# Reading a minibinder's interface with the SPRED2 WH1 domain

The starting design is a 91-residue minibinder that lays its fourth strand along a strand of its target, the WH1 domain of human Sprouty-related, EVH1 domain-containing protein 2 (SPRED2).

Target sequence: THPDDDSYIVRVKAVVMTRDDSSGGWFPQEGGGISRVGVCKVMHPEGNGRSGFLIHGERQKDKLVVLECYVRKDLVYTKANPTFHHWKVDNRKFGLTFQSPADARAFDRGVRKAIEDL

Starting design: GLEEIIKILKIKGEVKAFLKIIDKDKGKEYYLEQNKEKVNELRKYEEIKDVLVWLRLEYDGKTKVAFFENVKSAKKFLEVLFKEVKKRRSQ

In silico complex, binder last:
């Protein structure tokens, strides 16, 4: 499902990062580039009529969806530095490198708001 | 693994590597250019417990930034990287 503009509580530019568990490193996602990433209110995937939140990212150059992560109460969020944050949901690890500390703080606030509103 | 991550980077030529080691407990940053001959020197930073390693790779007109949350892991990645780049050029 493609979120519309009214469903986003935050949207910023970032590079999607991939965790390689064998090295412990975070690397730019294959294909790379800047994406528009946000948190949006959506219908929950498990139930008709329930609301949920989706972390969604769309690569700017070709509009490909490169990040989809439903927010859950047990999401663990880490602010590794002012422009690099990562989180874990269902043993899957996700990361973003933001263009500015302000964008990173806005995204963090959006994720926290989503968790509160679940 | 490491070999798969290095393949995804699609490095065809030489690679330049620059590290910033951020010691969060001491509030200090170390800036290090890295190559095959210097990578073993990173051992002296491996004891930093609360660390973020920022790694910039420059190759084939591209710039990529990676992060590690300990120095030992960054060192191992660079060792494999420099070995793989050399191996590909000798074939």
């Amino acid at each position: 499902t493609h979120p519309d503009d009214d469903s986003y509580i935050v949207r910023v530019k970032a590079v999607v990062m991939t965790r390689d568990d064998s090295s412990g490193g975070w690397f730019p996602q294959e294909g790379g580039g800047i994406s528009r990433v946000g948190v949006c209110k959506v219908m929950h995937p498990e139930g008709n009529g329930r609301s949920g939140f989706l972390i969604h990212g769309e690569r700017q150059k070709d509009k490909l969806v490169v990040l989809e992560c439903y927010v859950r109460k047990d999401l663990v969020y880490t602010k590794a530095n002012p422009t690099f944050h990562h989180w874990k949901v269902d043993n899957r690890k996700f990361g973003l490198t933001f263009q500015s500390p302000a964008d990173a703080r806005a995204f963090d606030r959006g994720v926290r708001k989503a968790i509160e509103d679940l | 693994g490491l070999e798969e991550i290095i393949k995804i980077l699609k490095i065809k030529g030489e690679v330049k590597a620059f590290l910033k080691i951020i010691d969060k407990d001491k509030g200090k940053e170390y800036y290090l250019e890295q190559n095959k001959e210097k990578v073993n020197e990173l051992r002296k930073y491996e004891e930093i417990k609360d660390v973020l390693v920022w790694l910039r790779l420059e190759y084939d007109g591209k710039t990529k930034v990676a992060f590690f949350e300990n120095v030992k892991s960054a060192k191992k990645f660079l060792e494999v990287l420099f070995k793989e780049v050399k191996k590909r050029r000798s074939q």

Residues belong to the binder unless called the target's. On strand 4, F67 pairs its backbone with target W26 and rests against target M17 and F84. I5, A66, F68 and F77 gather around target F27, while E69 forms a salt bridge with target R19.

Every structure and every effect on binding here comes from computation, not experiment. Each mutant is compared with the parent, the best design up to that point.

## 1. K24F

Q: What happens when K24F puts an aromatic ring in place of a loop lysine?

A: The mutant is predicted to bind far worse, so the parent stays. K24 hydrogen-bonds to the backbone of target A80, which a phenylalanine side chain cannot do. The model cannot place the mutant reliably, leaving it unclear whether that bond is the reason.

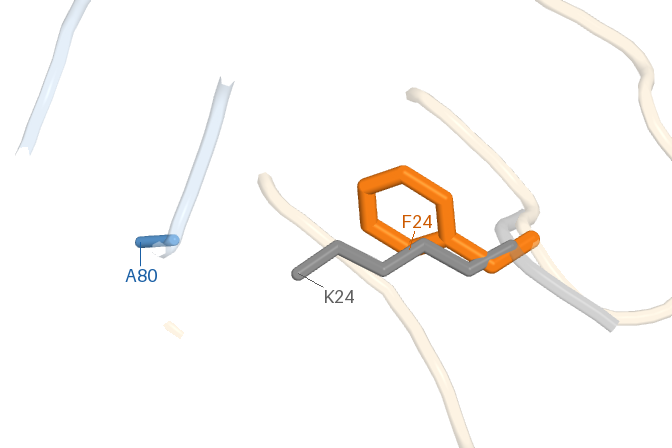
K24F near target A80, with the old side chain in gray, the new one in orange and the target in blue. Only one of the repeated predictions is pictured each time, with dashes for its possible hydrogen bonds; the description keeps to bonds found in a majority of the models.

## 2. E69D

Q: What does E69D do by shortening the acid in the loop after strand 4?

A: Predicted binding improves, and this mutant becomes the parent. D69 keeps the salt bridge to target R19 and adds a backbone hydrogen bond with target G24. Its contacts with target H86 disappear, as does the bond from K24 to target A80. The shorter acid may draw the loop closer to the target's strand.

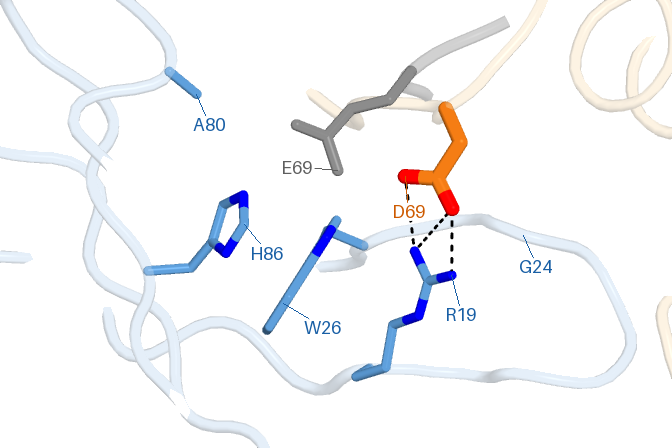
E69D with target R19, G24, W26, A80 and H86.

## 3. D69N

Q: D69N keeps that side chain's size and removes its charge. How does it fare?

A: By the model, it is far less likely to bind, and D69 stays. No dependable pose emerges. Both acids pair with target R19, whereas a neutral amide cannot form a salt bridge, so the negative charge probably matters.

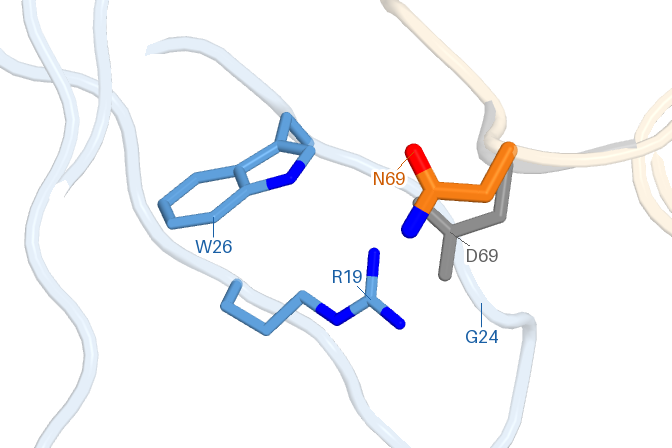
D69N with target R19, G24 and W26.

## 4. F67K

Q: What follows when F67K trades a ring on strand 4 for a flexible, charged chain?

A: Binding is predicted to be far worse, and the edit is dropped. The parent's ring lies against target M17 and F84, while the mutant's placement is uncertain. Lysine likely suits this nonpolar patch poorly, since burying a charge is costly.

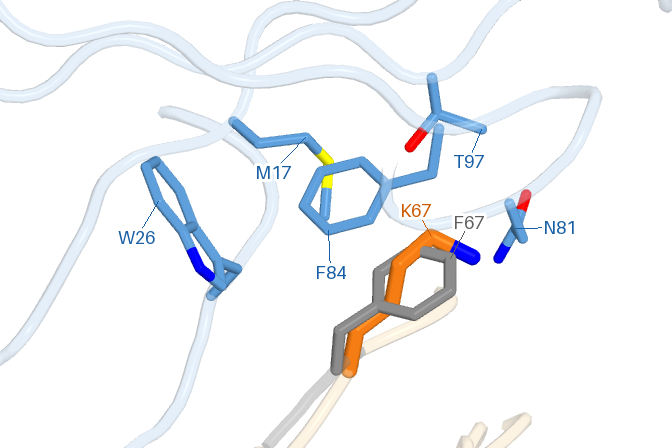
F67K among target M17, W26, N81, F84 and T97.

## 5. I5L and F67N

Q: What about I5L on helix 1 together with F67N on strand 4?

A: The pair is far less likely to bind, by the model, and neither edit is kept. In the parent, I5 touches target D20 and F27, and F67 covers target M17 and F84. The mutant has no trustworthy pose to compare. A polar residue at 67 is a plausible cause, given F67K, but these edits are not separated.

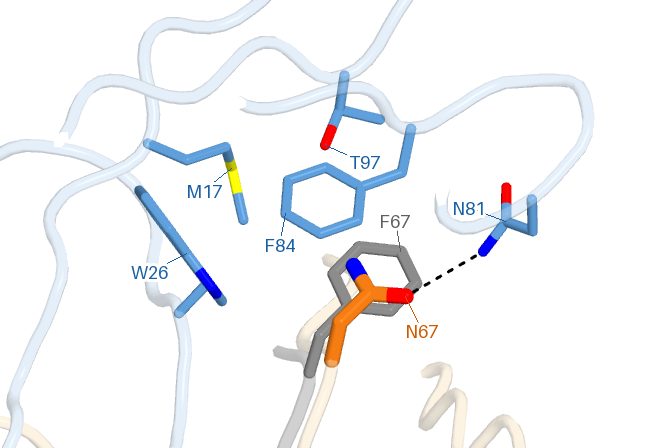
F67N among target M17, W26, N81, F84 and T97.

## 6. W54E

Q: W54E replaces a bulky ring on strand 3 with an acid. Which way does the prediction go?

A: This mutant is predicted to bind far better and takes over as the parent. W54 has no consistent contact with the target, and E54 only grazes target N81, so the contacts do not explain the gain. Perhaps removing the tryptophan lets the sheet settle more easily.

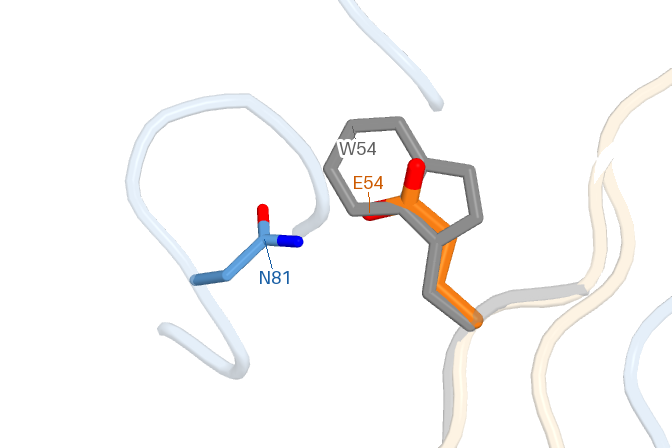
W54E beside target N81.

## 7. I8L and K64I

Q: How does the design respond to I8L on helix 1 and K64I on strand 4?

A: Predicted binding is about the same, and the parent stays. Residue 8 shifts from target E30 to target G31 and G32, while residue 64 still meets target P28. E4 comes close to the like-charged target E30, I5 leaves target D20, and D69 stops resting on target G24. These shifts may be minor or may offset one another.

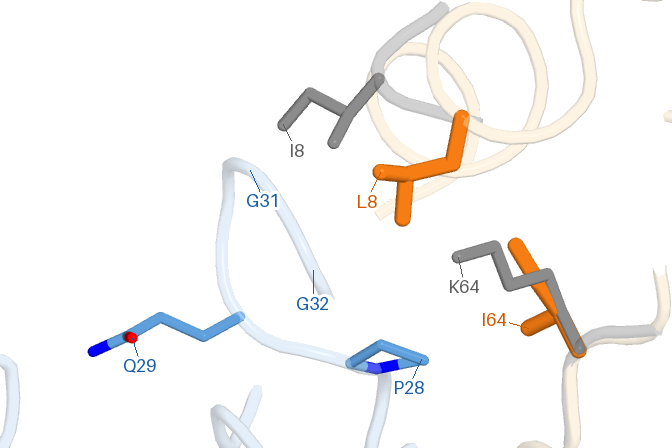
I8L and K64I near target P28, Q29, G31 and G32, with the old binder laid onto the new pose.

## 8. L2Y and F67L

Q: L2Y adds a ring to helix 1 as F67L removes one from strand 4. What results?

A: The model makes binding far less likely, so both edits are dropped. Y2 presses on target S23, which L2 only brushes. L67 keeps the backbone bond to target W26 and contact with target F84, but loses the ring's packing against target M17 and W26. L52, K64 and D69 also lose contacts, while L9 and E54 gain some. Leucine may be too small for this patch, though L2Y could share the blame.

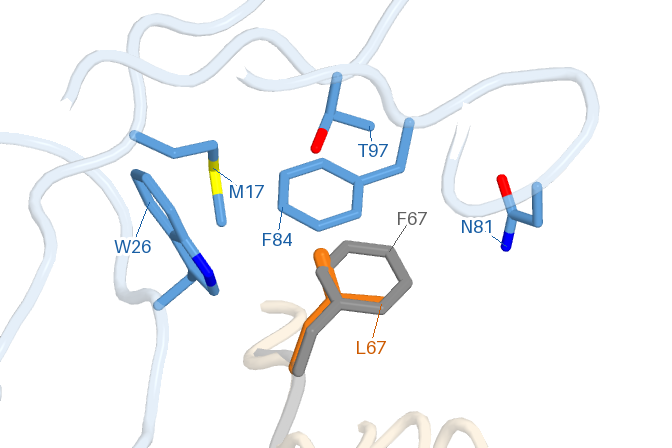
F67L among target M17, W26, N81, F84 and T97.

## 9. A66Y

Q: What does A66Y do by enlarging a small side chain on strand 4?

A: It is predicted to bind worse, and alanine stays. Y66 touches target F27, as A66 does, and also reaches target P28. Elsewhere, L52 gains target F84 and I5 loses target D20. The extra ring may crowd the cluster around target F27.

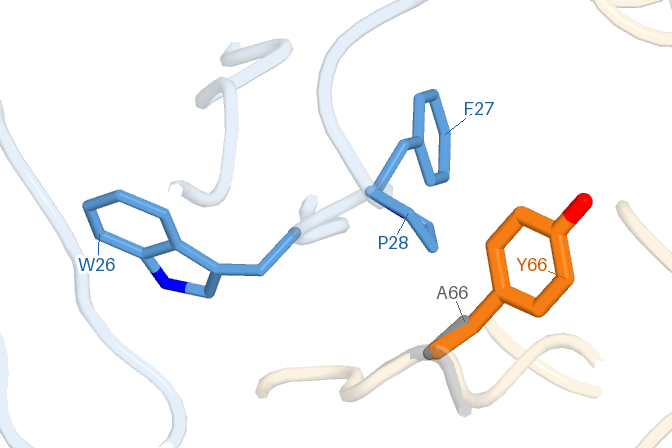
A66Y against target W26, F27 and P28.

## 10. F68L and S73H

Q: Suppose F68L shrinks a strand 4 residue while S73H enlarges one on helix 3. What then?

A: Predicted binding worsens, and the parent is retained. L68 holds target F27 but loses the ring's contact with target G25. H73 keeps serine's hydrogen bond to the backbone of target S23 and adds contact with target G24. A flat ring may cover glycine better, or histidine may be too bulky; either edit could be responsible.

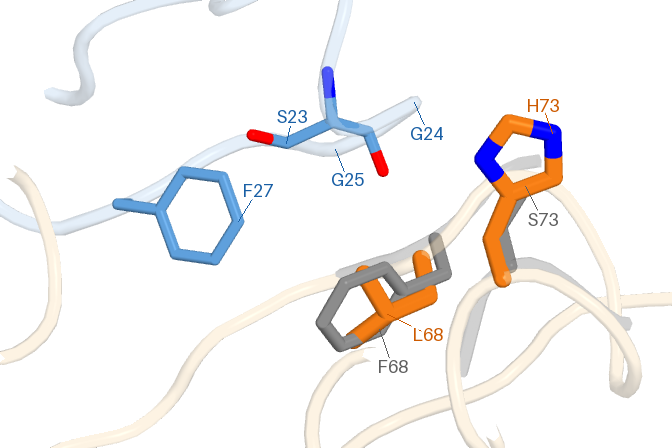
F68L and S73H with target S23, G24, G25 and F27.

## 11. I8Q and S73G

Q: I8Q puts an amide on helix 1, and S73G strips a side chain from helix 3. How does the pair do?

A: It is slightly more likely to bind, by the model, and both edits pass into the new parent. Q8 keeps isoleucine's contact with target E30 and adds a hydrogen bond to it. G73 loses the bond to the backbone of target S23, but N70 now supplies one, while K64 leaves target P28. An amide plausibly suits the target's acid, though neither edit can take the credit alone.

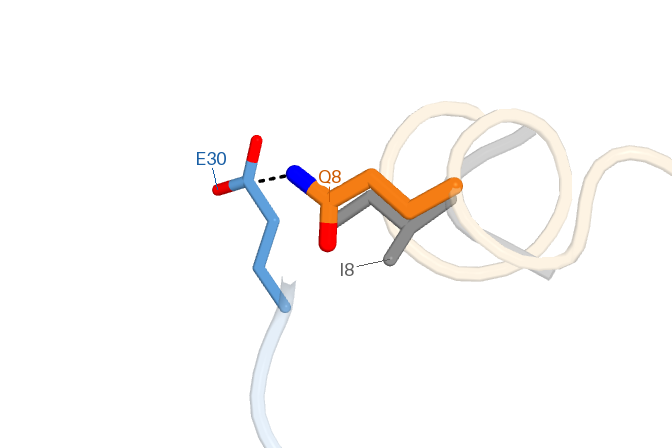
I8Q beside target E30.

## 12. L52M and G73Q

Q: What comes of combining L52M on strand 3 with G73Q on helix 3?

A: The mutant is predicted to bind worse and is set aside. M52 keeps target N81 but loses target A80. Q73 leans on target S23 and G24, where glycine hardly reaches, and L2 gains target S23. However, the hydrogen bonds from Q8 to target E30 and from N70 to target S23 vanish. The added packing may not repay those losses.

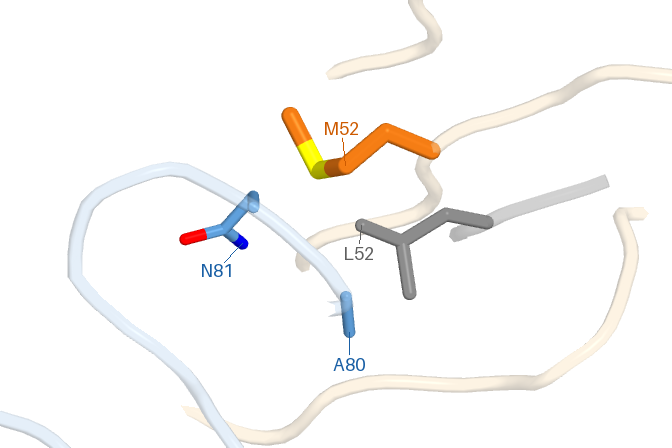
L52M beside target A80 and N81.

## 13. V65P

Q: How does strand 4 respond to the proline of V65P?

A: The predicted chance of binding hardly moves, so the parent stays. V65 skims target M17 and P28, while P65 sits more fully against target P28. E54 gains a hydrogen bond to target N81 as L52 loses contact there, and F67 adds packing with target W26. Proline often disrupts strands, but this position seems to tolerate it.

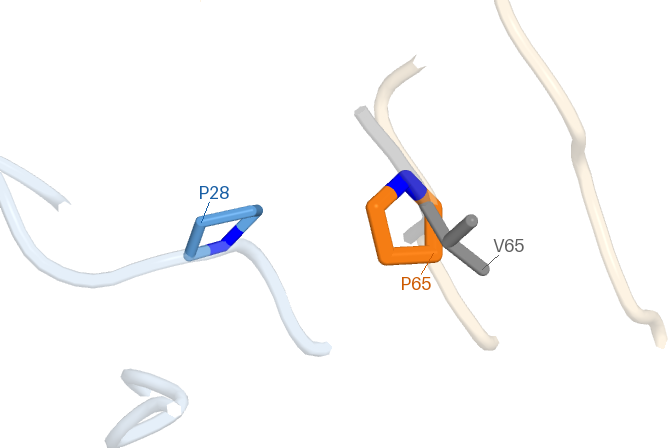
V65P beside target P28.

## 14. V65I

Q: And what if V65I lengthens that valine by a carbon?

A: Binding is predicted to be much the same, and valine is kept. Like V65, I65 only skims target M17 and P28, while K64 regains target P28. Position 65 appears to lie at the margin of the interface.

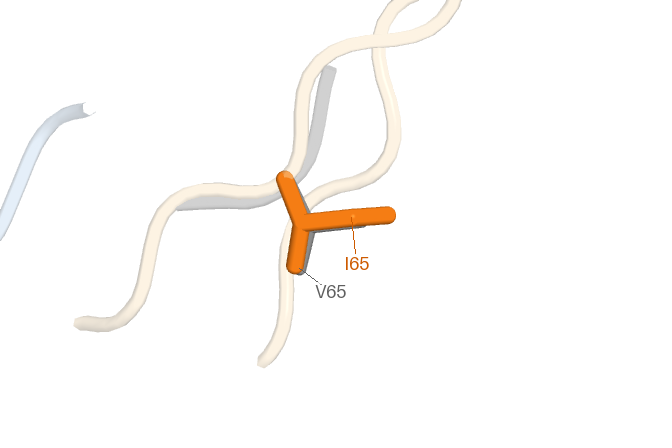
V65I, with no target residue close enough to be drawn.

## 15. I5L and F67Y

Q: What is the effect of I5L on helix 1 when paired with F67Y on strand 4?

A: By the model, the mutant is about as likely to bind as the parent, which stays. L5 keeps target D20 and F27. Y67 keeps target M17 and F84, along with the backbone bond to target W26. Tyrosine's ring apparently does phenylalanine's job, and the tolerance of I5L here points toward F67N as the trouble in mutant 5.

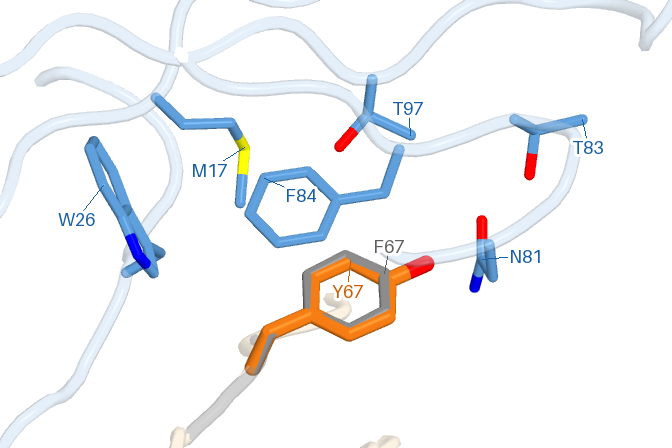
F67Y, from the mutant with I5L, among target M17, W26, N81, T83, F84 and T97.

## 16. I5K and F67Y

Q: What if F67Y comes instead with I5K, which puts a charge on helix 1?

A: Predicted binding is again essentially level, and neither edit is adopted. K5 touches target F27 but loses target D20, forming no salt bridge despite the opposite charges. Y67 preserves the parent's contacts, and L52 gains target F84. Lysine's hydrocarbon stem may be enough to cover target F27.

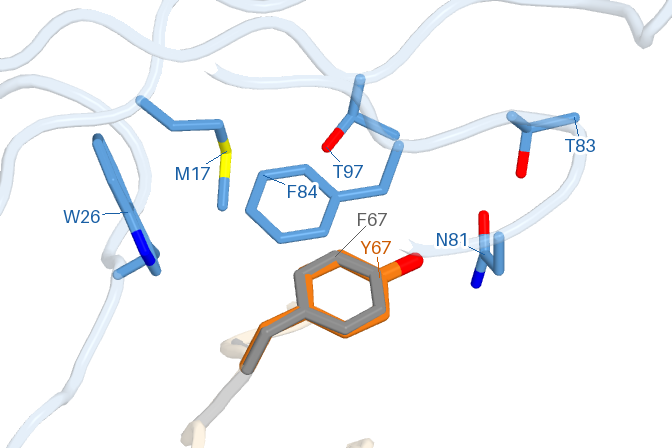
F67Y, from the mutant with I5K, among target M17, W26, N81, T83, F84 and T97.

## What this target wants

The best design overall is mutant 11, carrying I8Q, W54E, E69D and S73G. It is predicted to bind far better than the start, and its interface is modelled with confidence.

Final design: GLEEIIKQLKIKGEVKAFLKIIDKDKGKEYYLEQNKEKVNELRKYEEIKDVLVELRLEYDGKTKVAFFDNVKGAKKFLEVLFKEVKKRRSQ

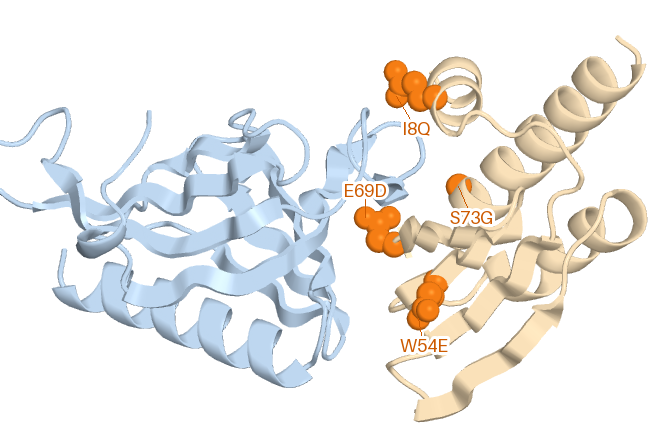
The final complex, with the target in pale blue, the binder in pale orange and the side chains that differ from the start as orange spheres.

The predictions favor a strand that pairs with target W26 and presents an aromatic ring at 67, phenylalanine or tyrosine, to target M17 and F84. They favor an acid at 69 for target R19, with aspartate ahead of glutamate. Around target F27, they support a small A66 alongside F68 and the unvaried F77, while position 5 accepts several side chains with a hydrocarbon stretch.

Glutamate is strongly preferred to tryptophan at 54, for reasons the contacts leave open. On the weaker evidence of paired edits, the model favors L52 against target A80 and N81, glutamine at 8 facing target E30, and a small residue at 73.

The predictions argue against losing the ring at 67, neutralizing 69, putting a bulky ring at 66, or placing phenylalanine at 24.